Substitutions in a nanobody against a Leptolyngbyaceae nuclease

Target nuclease, possibly a single domain of the protein: MTQDSSDLITQLKAACDNLLWITESEHPFEAFCWQDQTASDLTDEQLLELTHHSIDTIVKTVDLDSFFEFVTQSQDWYSDEEIETMKKYQQLVATLKQHLTHLKVYRLGEIQLDIYIIGQTPNSHLAGITTKAVET

Starting nanobody: QVQLQESGGGLVQAGGSLRLSCAVSGIPVRYARIYWYRQAPGKQRELVAIITDDGDTTYADSAKGRFTISRDNTKNTVYLQMDNLKPEDTAVYYCNAKGPFFSYWGQGTQVTVSS

Structure prediction before any mutation:
Amino acid sequence: MTQDSSDLITQLKAACDNLLWITESEHPFEAFCWQDQTASDLTDEQLLELTHHSIDTIVKTVDLDSFFEFVTQSQDWYSDEEIETMKKYQQLVATLKQHLTHLKVYRLGEIQLDIYIIGQTPNSHLAGITTKAVET
Amino acid sequence: QVQLQESGGGLVQAGGSLRLSCAVSGIPVRYARIYWYRQAPGKQRELVAIITDDGDTTYADSAKGRFTISRDNTKNTVYLQMDNLKPEDTAVYYCNAKGPFFSYWGQGTQVTVSS
Repeated sequence: MTQDSSDLITQLKAACDNLLWITESEHPFEAFCWQDQTASDLTDEQLLELTHHSIDTIVKTVDLDSFFEFVTQSQDWYSDEEIETMKKYQQLVATLKQHLTHLKVYRLGEIQLDIYIIGQTPNSHLAGITTKAVET
Repeated sequence: QVQLQESGGGLVQAGGSLRLSCAVSGIPVRYARIYWYRQAPGKQRELVAIITDDGDTTYADSAKGRFTISRDNTKNTVYLQMDNLKPEDTAVYYCNAKGPFFSYWGQGTQVTVSS
């Protein structure tokens, strides 16, 4: 792991610290950097191999801003704690965009989902954050 | 602060009915997904029913045809109507409300079904 990759992982971990992705499950985010991968056109097959999923796993993509829309907009009933957490999500999105390009959200599976938010580092490695969801 | 309070549990004979209530404060129930779970002694907590913000409902196989989840937005309360109760329905029943950032749990209400 290079010094730049270690610094990136540290910043991503800090940006998503204490955040939970709330679906039927409630799962934290984890940071990753895949240093053995050239950031050429990532195919679904390569993604499934990297994430240890079967080739038959359904892969869908979502735009980054659309994925985070629900957690980055305020609502009237929010207390101070909800507003604080919304701001953490806004900062997480800003941090991702600051450090990574070509950001895309990958949803792996159907009901039990692994979610990978993947972009390219300046050194052309694949990096980002991952979480899990259950959507019945 | 979001708070959930279950009520309506108790002792009932097999074949009987109960209506559980989950009174919610701090979040309008029409903006939340509300879940009923149950947990029998020595068993893992299991899903019973879901009502979404759109009003769609989903039931576990063990509950289909016997249980009905519903919502009263003016009372900010979710209900679980349980009919044709069986001894295997004996458990502590919990409601759970999921907002955008946090999940909130009630304290549970005991349901005991005697044979």

The site combined the target's loop residues I22 to E26 and W77 to S79 with its helical residues F70, V71, E81, E82, T85 and Y89, an acidic surface mixed with nonpolar and aromatic side chains. Numbering is sequential along each chain and follows no antibody scheme. All structures and changes in binding described here were computed, and none was measured. Each mutant was compared with the reference, the best design up to that point, which at first was the starting nanobody.

I27→L/G99→I/F101→N was predicted to bind far worse. In CDR3, F101 had lain against the target's V71, Y78, E82, T85, M86 and Y89, whereas asparagine kept only V71 and Y89. The binder's L27 and I99 both met target W77, but its P100 lost W77 and Y78. A small polar amide probably suited the largely nonpolar patch poorly, though the substitutions were not separated.

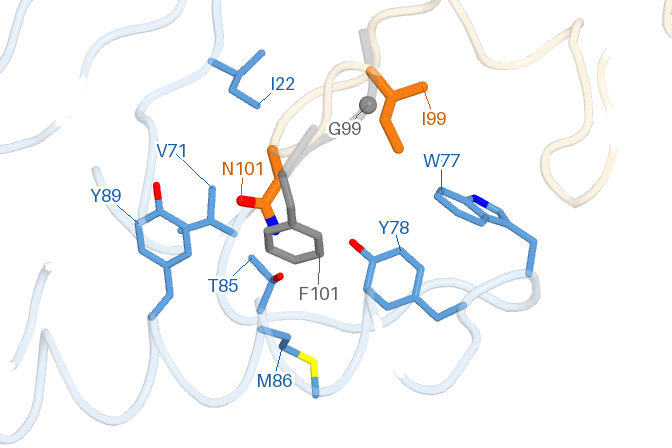
F101→N and G99→I near target V71, W77, Y78 and Y89, with old side chains in gray, new ones in orange and target residues in blue. Dashes in these pictures mark polar contacts in a single prediction; some don't hold up in repeat predictions, and the text doesn't count them.

With G99→S/F102→R/Y104→R, predicted affinity was much lower, and the binder could not be placed reliably. In the reference, CDR3's F102 had rested on target E81 and E82, and Y104 had hydrogen-bonded to E82. Arginine would seem to complement those acids, so the contacts left this result unexplained.

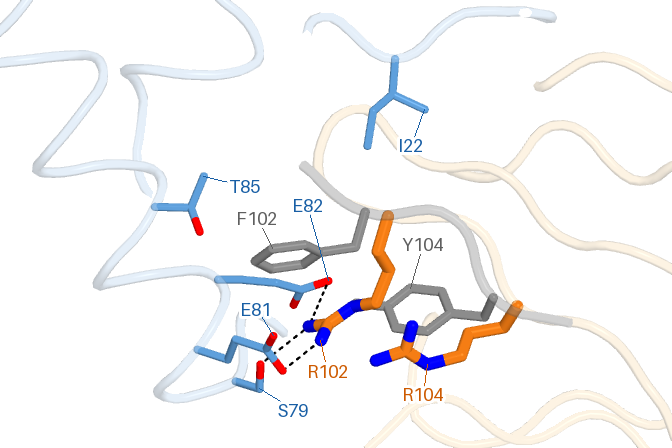
F102→R and Y104→R beside target S79, E81 and E82.

R33→N/I50→N/N96→Y was also a far poorer predicted binder, with no dependable pose. R33 in CDR1 and N96 in CDR3 had made no consistent target contact, and I50 in CDR2 had only grazed target E24 and T136. Any harm may have been indirect, through the shape of the binder's loops.

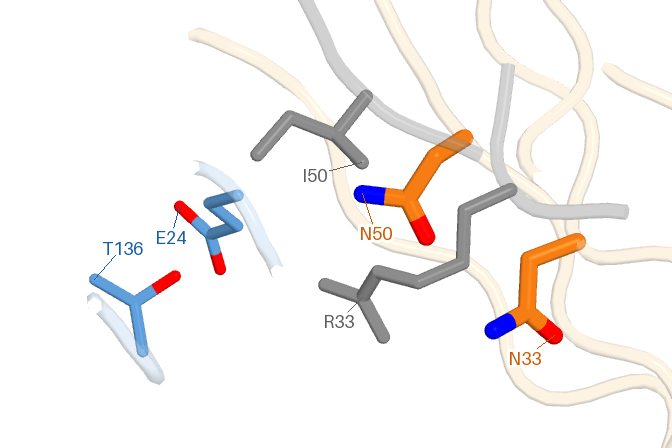
R33→N and I50→N with target E24 and T136.

The modelled interface deteriorated sharply with Y31→F/F101→M/F102→Y, leaving the binding mode uncertain. These substitutions altered CDR1's contact with target W77 and both CDR3 rings facing the helix around E82. Flexible methionine may have anchored the loop less well than phenylalanine, but no single cause could be assigned.

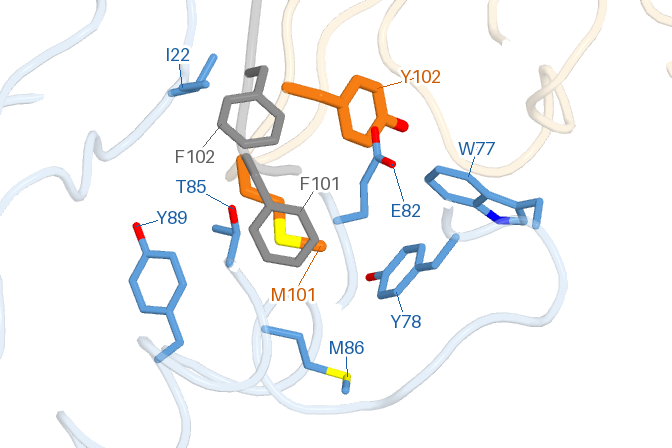
F101→M and F102→Y near target Y78, E82, T85 and Y89.

Y31→G/Y35→F/F101→D was predicted to diminish binding greatly and gave no trustworthy complex. It removed the ring that met target W77, took the hydroxyl from the CDR1 tyrosine beside target E24, and put a carboxylate where F101 had met the nonpolar patch. Repulsion from target E82 plausibly added to the cost.

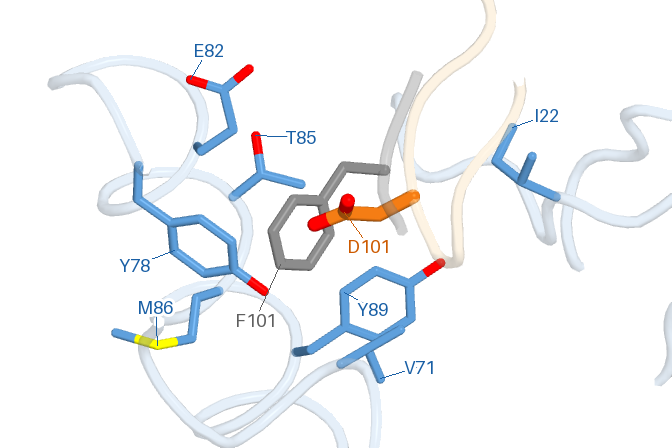
F101→D, laid onto the earlier design's pose, among target V71, Y78, E82 and Y89.

G26→Y/Y31→F/F101→V was predicted to bind better and became the reference. V101 retained the contacts with target V71, Y78, E82, T85 and Y89, giving up only M86. In CDR1, F31 stayed against target W77, while Y26 merely brushed it, as glycine had. Nearby, the binder's K98 gained a hydrogen bond to the T23 backbone, F102 reached W77, and P100 traded W77 and Y78 for V71. A compact nonpolar residue at 101 may have let CDR3 settle more favorably, although the credit belonged to the set.

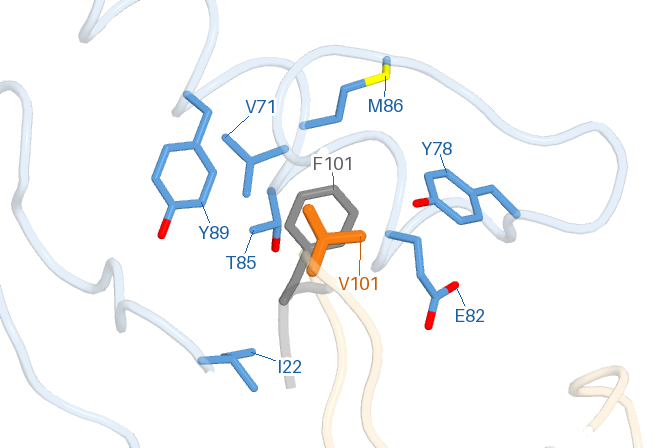
F101→V among target V71, Y78, E82, T85, M86 and Y89.

F31→Y/A32→L/G99→S left predicted affinity about the same, and the reference was kept. Where G99 had scarcely reached target I22, serine contacted W77 and hydrogen-bonded to E82. Y31 remained on W77, and CDR1's L32 approached it lightly. These gains may have been offset as the binder's K98 lost its hydrogen bonds to the T23 and E24 backbone and P28 left W77.

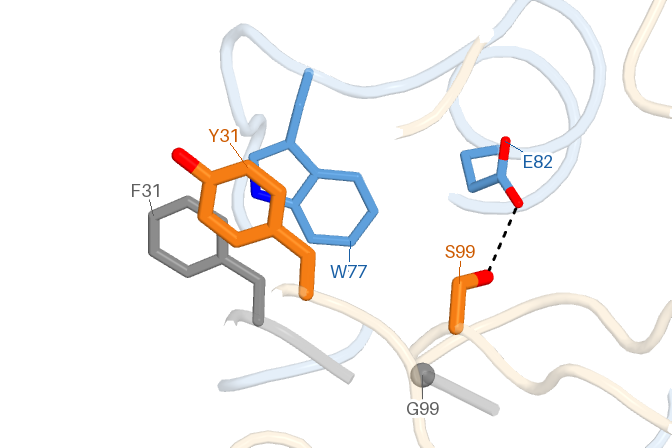
G99→S and F31→Y with target W77 and E82.

G99→S/F102→R/Y104→R, now made in the V101 background, was predicted to bind worse. R102 formed salt bridges with target E81 and E82, and R104 with E81, while S99 met W77. In exchange, F102's contact with W77 and Y104's hydrogen bonds to both glutamates disappeared, and P100 left target V71. Charge pairing alone was apparently insufficient, perhaps because exposed salt bridges compete with water.

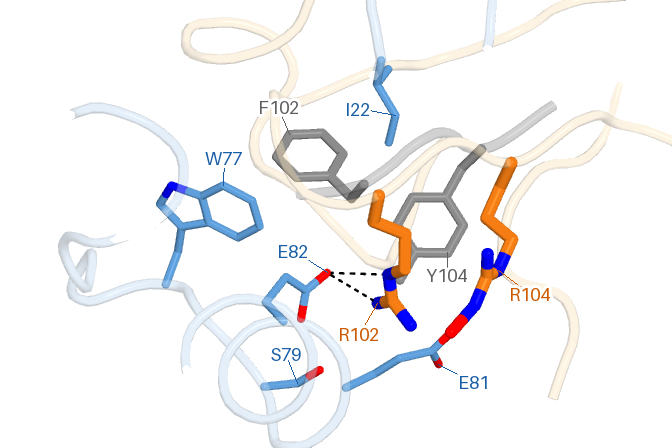
F102→R and Y104→R near target W77, E81 and E82.

Predicted affinity was likewise lower for F31→Y/F102→R/Y104→R. Y31 kept target W77 and R102 again paired with E81 and E82, but R104 found no steady partner to replace the tyrosine's hydrogen bonds. P100 moved from target F70 and V71 to W77, and V101 lost Y78, suggesting a looser fit at the tip of CDR3.

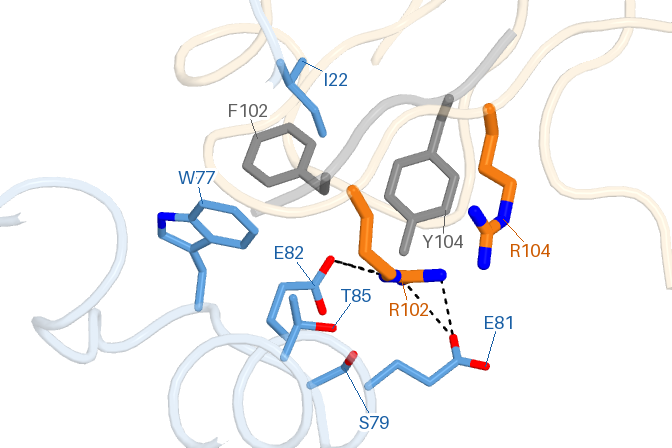
F102→R and Y104→R with target S79, E81, E82 and T85.

I50→N/K98→Y/V101→M was a much poorer predicted binder whose position could not be resolved. K98 in CDR3 had lain against target I22, hydrogen-bonded to the T23 and E24 backbone, and formed a salt bridge with E26. Tyrosine could not supply that charge. However, N50 and M101 had each appeared in an earlier mutant without a reliable pose, so either might have contributed.

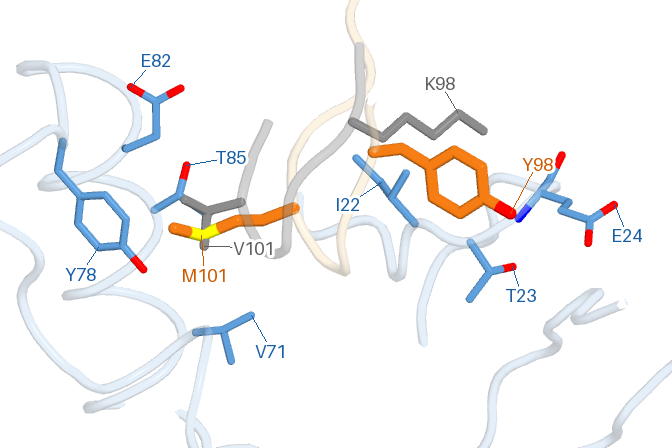
V101→M and K98→Y with target I22, T23, E24, V71 and Y78.

P28→S/S103→H/Y104→S was predicted to bind much worse, again without a credible pose. CDR1's P28 had touched target W77, while in CDR3, S103 had met I22 and hydrogen-bonded to E26, and Y104 had bonded to E81 and E82. Histidine may have been too bulky at 103, and serine too short at 104.

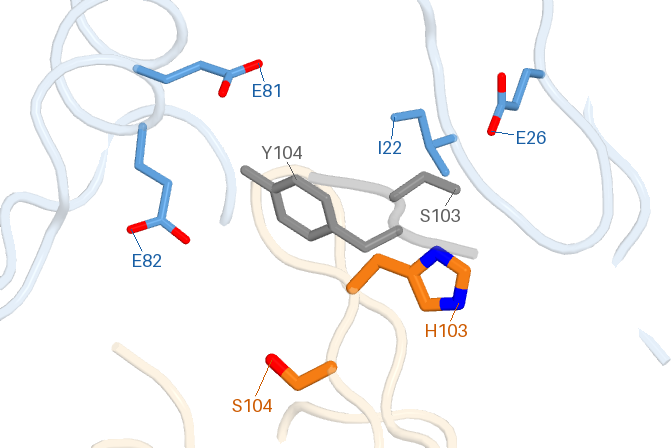
S103→H and Y104→S with target I22, E26, E81 and E82.

The modelled interface improved with A32→L/G99→S/F102→R, which was carried forward as the reference. S99 contacted target W77 and hydrogen-bonded to E82, and L32 came lightly against W77. R102 gave up the ring's contact with W77 and lay along E81, E82 and T85, without a salt bridge. The binder's R33 paired with target E24, its V2 backbone bonded to E81 and I27 reached S79, although K98 lost its bonds to the target backbone and P100 left F70. All three substitutions had appeared in mutants that brought no gain, so their value seemed to depend on their neighbors.

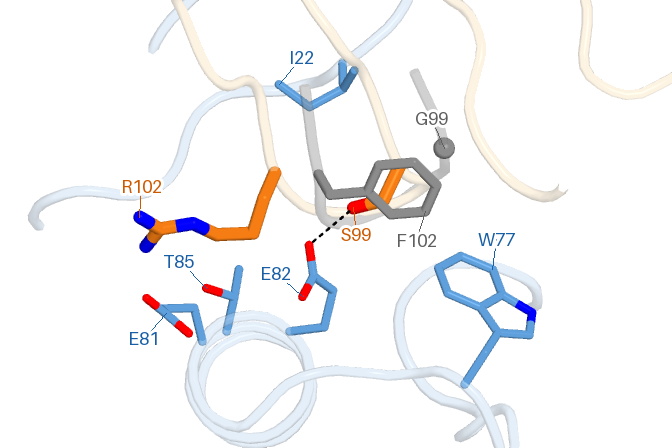
F102→R and G99→S near target W77, E81, E82 and T85.

Y26→G/P28→I/Y104→R was predicted to boost binding and became the next reference. Y104 had hydrogen-bonded to target E82, whereas R104 formed salt bridges with E81 and E82 and a hydrogen bond to S79. The restored G26 only skimmed S79, and I28 made no steady contact, but L32 closed onto target W77 and K98 regained the E24 backbone. Unlike the earlier R104 mutants, this one carried L32, I28 and G26, so the neighboring CDR1 may have helped the arginine find its place.

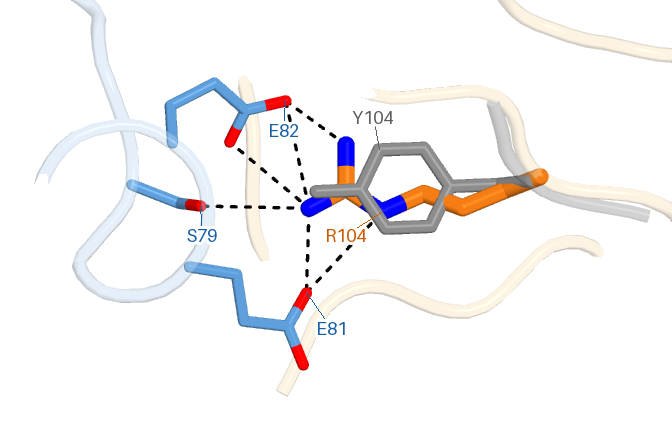
Y104→R with target S79, E81 and E82.

F31→Y/S99→G/R104→Y, a return to three starting residues, was a poorer predicted binder. Y31 still met target W77, but glycine lost the serine's contacts with W77 and E82, and Y104 offered a hydrogen bond to E82 in place of the salt bridges and the S79 bond. K98 also released the target's E24 backbone. This supported a joint contribution from S99 and R104 without isolating either.

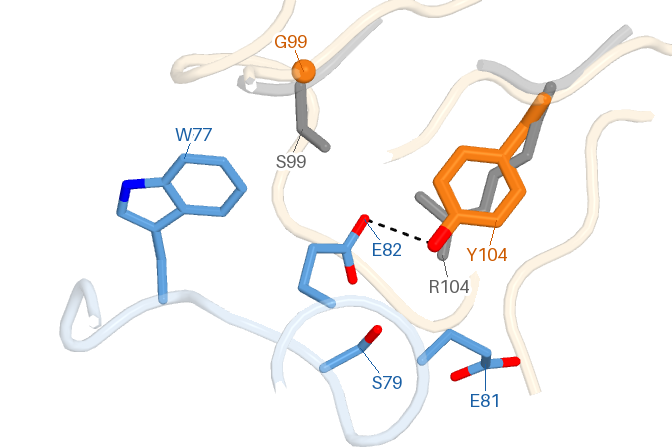
R104→Y and S99→G with target W77, S79, E81 and E82.

Predicted affinity was far lower with S99→K/P100→V/R102→L, and no convincing complex emerged. Lysine may have crowded the space S99 had occupied between target W77 and E82. Valine removed the backbone constraint of the proline against W77, and leucine put a purely nonpolar group where arginine had lain by E81 and E82.

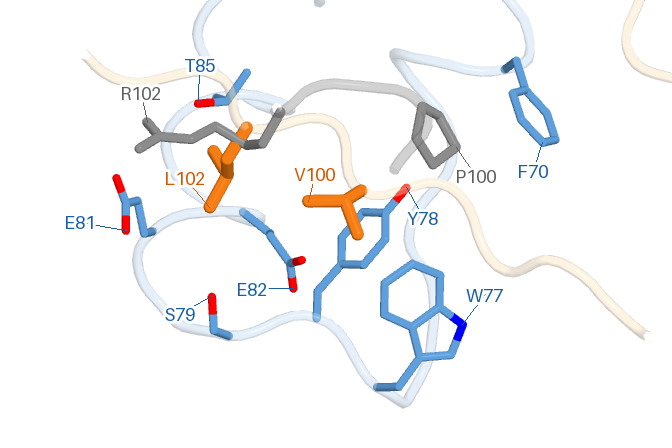
R102→L and P100→V near target W77, Y78, E81 and E82.

With I27→F/F31→L/K98→R, the modelled interface deteriorated greatly. F27 lost the isoleucine's contact with target W77, though L31 kept its own. R98 stayed by I22 but left E26, and its hydrogen bond moved from the E24 backbone to T23. The whole binder shifted: Y35 lost target E24 and P100 lost W77, while framework residues Y37, Q44 and R45 met target E24, I111 and T136, respectively. The larger residues at 27 and 98 may not have fitted the earlier pose.

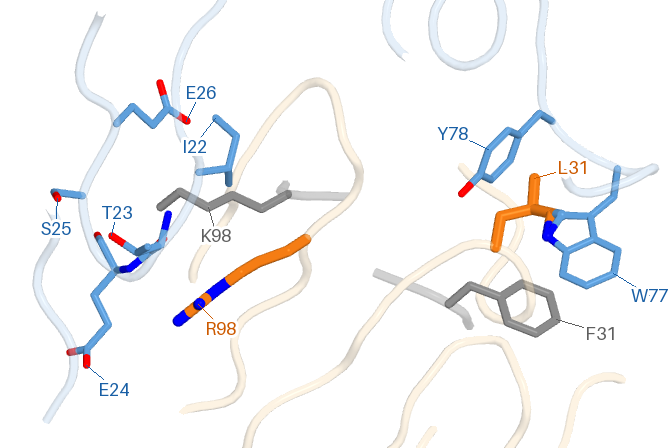
K98→R and F31→L with target I22, T23, E24, E26 and W77.

F31→R/L32→Y/V101→L was predicted to bind worse. R31 and Y32 both contacted target W77, Y32 hydrogen-bonded to E82, and L101 added Y78 and M86 to the valine's contacts. Yet I27 lost W77, S99 lost its packing against E82, and K98 lost the E24 backbone bond. The larger side chains seemed to gain contacts at their neighbors' expense.

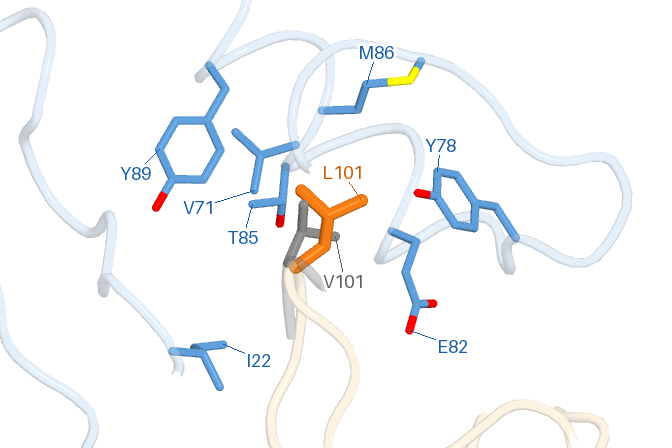
V101→L among target V71, Y78, E82, T85, M86 and Y89.

The best design overall came from the Y26→G/P28→I/Y104→R mutant. It differed from the start by P28→I/Y31→F/A32→L/G99→S/F101→V/F102→R/Y104→R and was predicted to bind far better, with a confidently modelled interface.

Final nanobody: QVQLQESGGGLVQAGGSLRLSCAVSGIIVRFLRIYWYRQAPGKQRELVAIITDDGDTTYADSAKGRFTISRDNTKNTVYLQMDNLKPEDTAVYYCNAKSPVRSRWGQGTQVTVSS

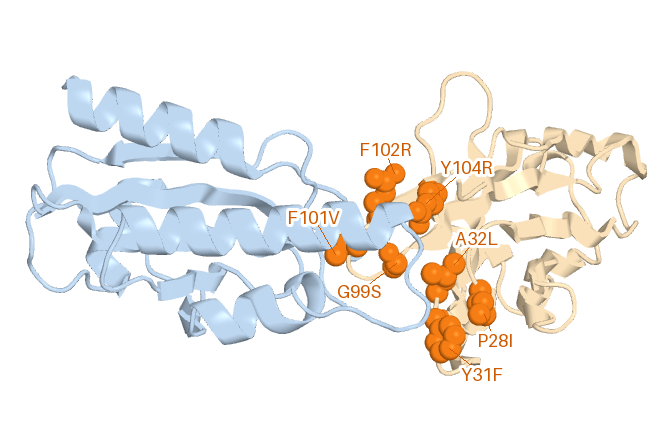
The whole final complex, with the target in pale blue, the binder in pale orange and side chains that differ from the start as orange spheres.

Taken together, the predictions favored nonpolar binder residues around target W77, supplied by I27, F31, L32 and P100, and a compact valine at 101 against target V71, T85 and Y89. Around target E81 and E82, they favored a small hydrogen-bond donor at 99 and arginines at 102 and 104, though the arginine pair appeared in a better predicted binder only alongside L32, S99 and the changes at 26 and 28. The target's loop from I22 to E26 was held by positive and polar side chains: R33 and Y35 at E24, K98 at I22, E26 and the E24 backbone, and S103 and framework W105 at E26. The predictions argued against asparagine, aspartate or methionine at 101, replacing K98 or P100, and bulky residues at 99 or 103. Because substitutions always came in groups, these preferences apply more securely to combinations than to any single residue.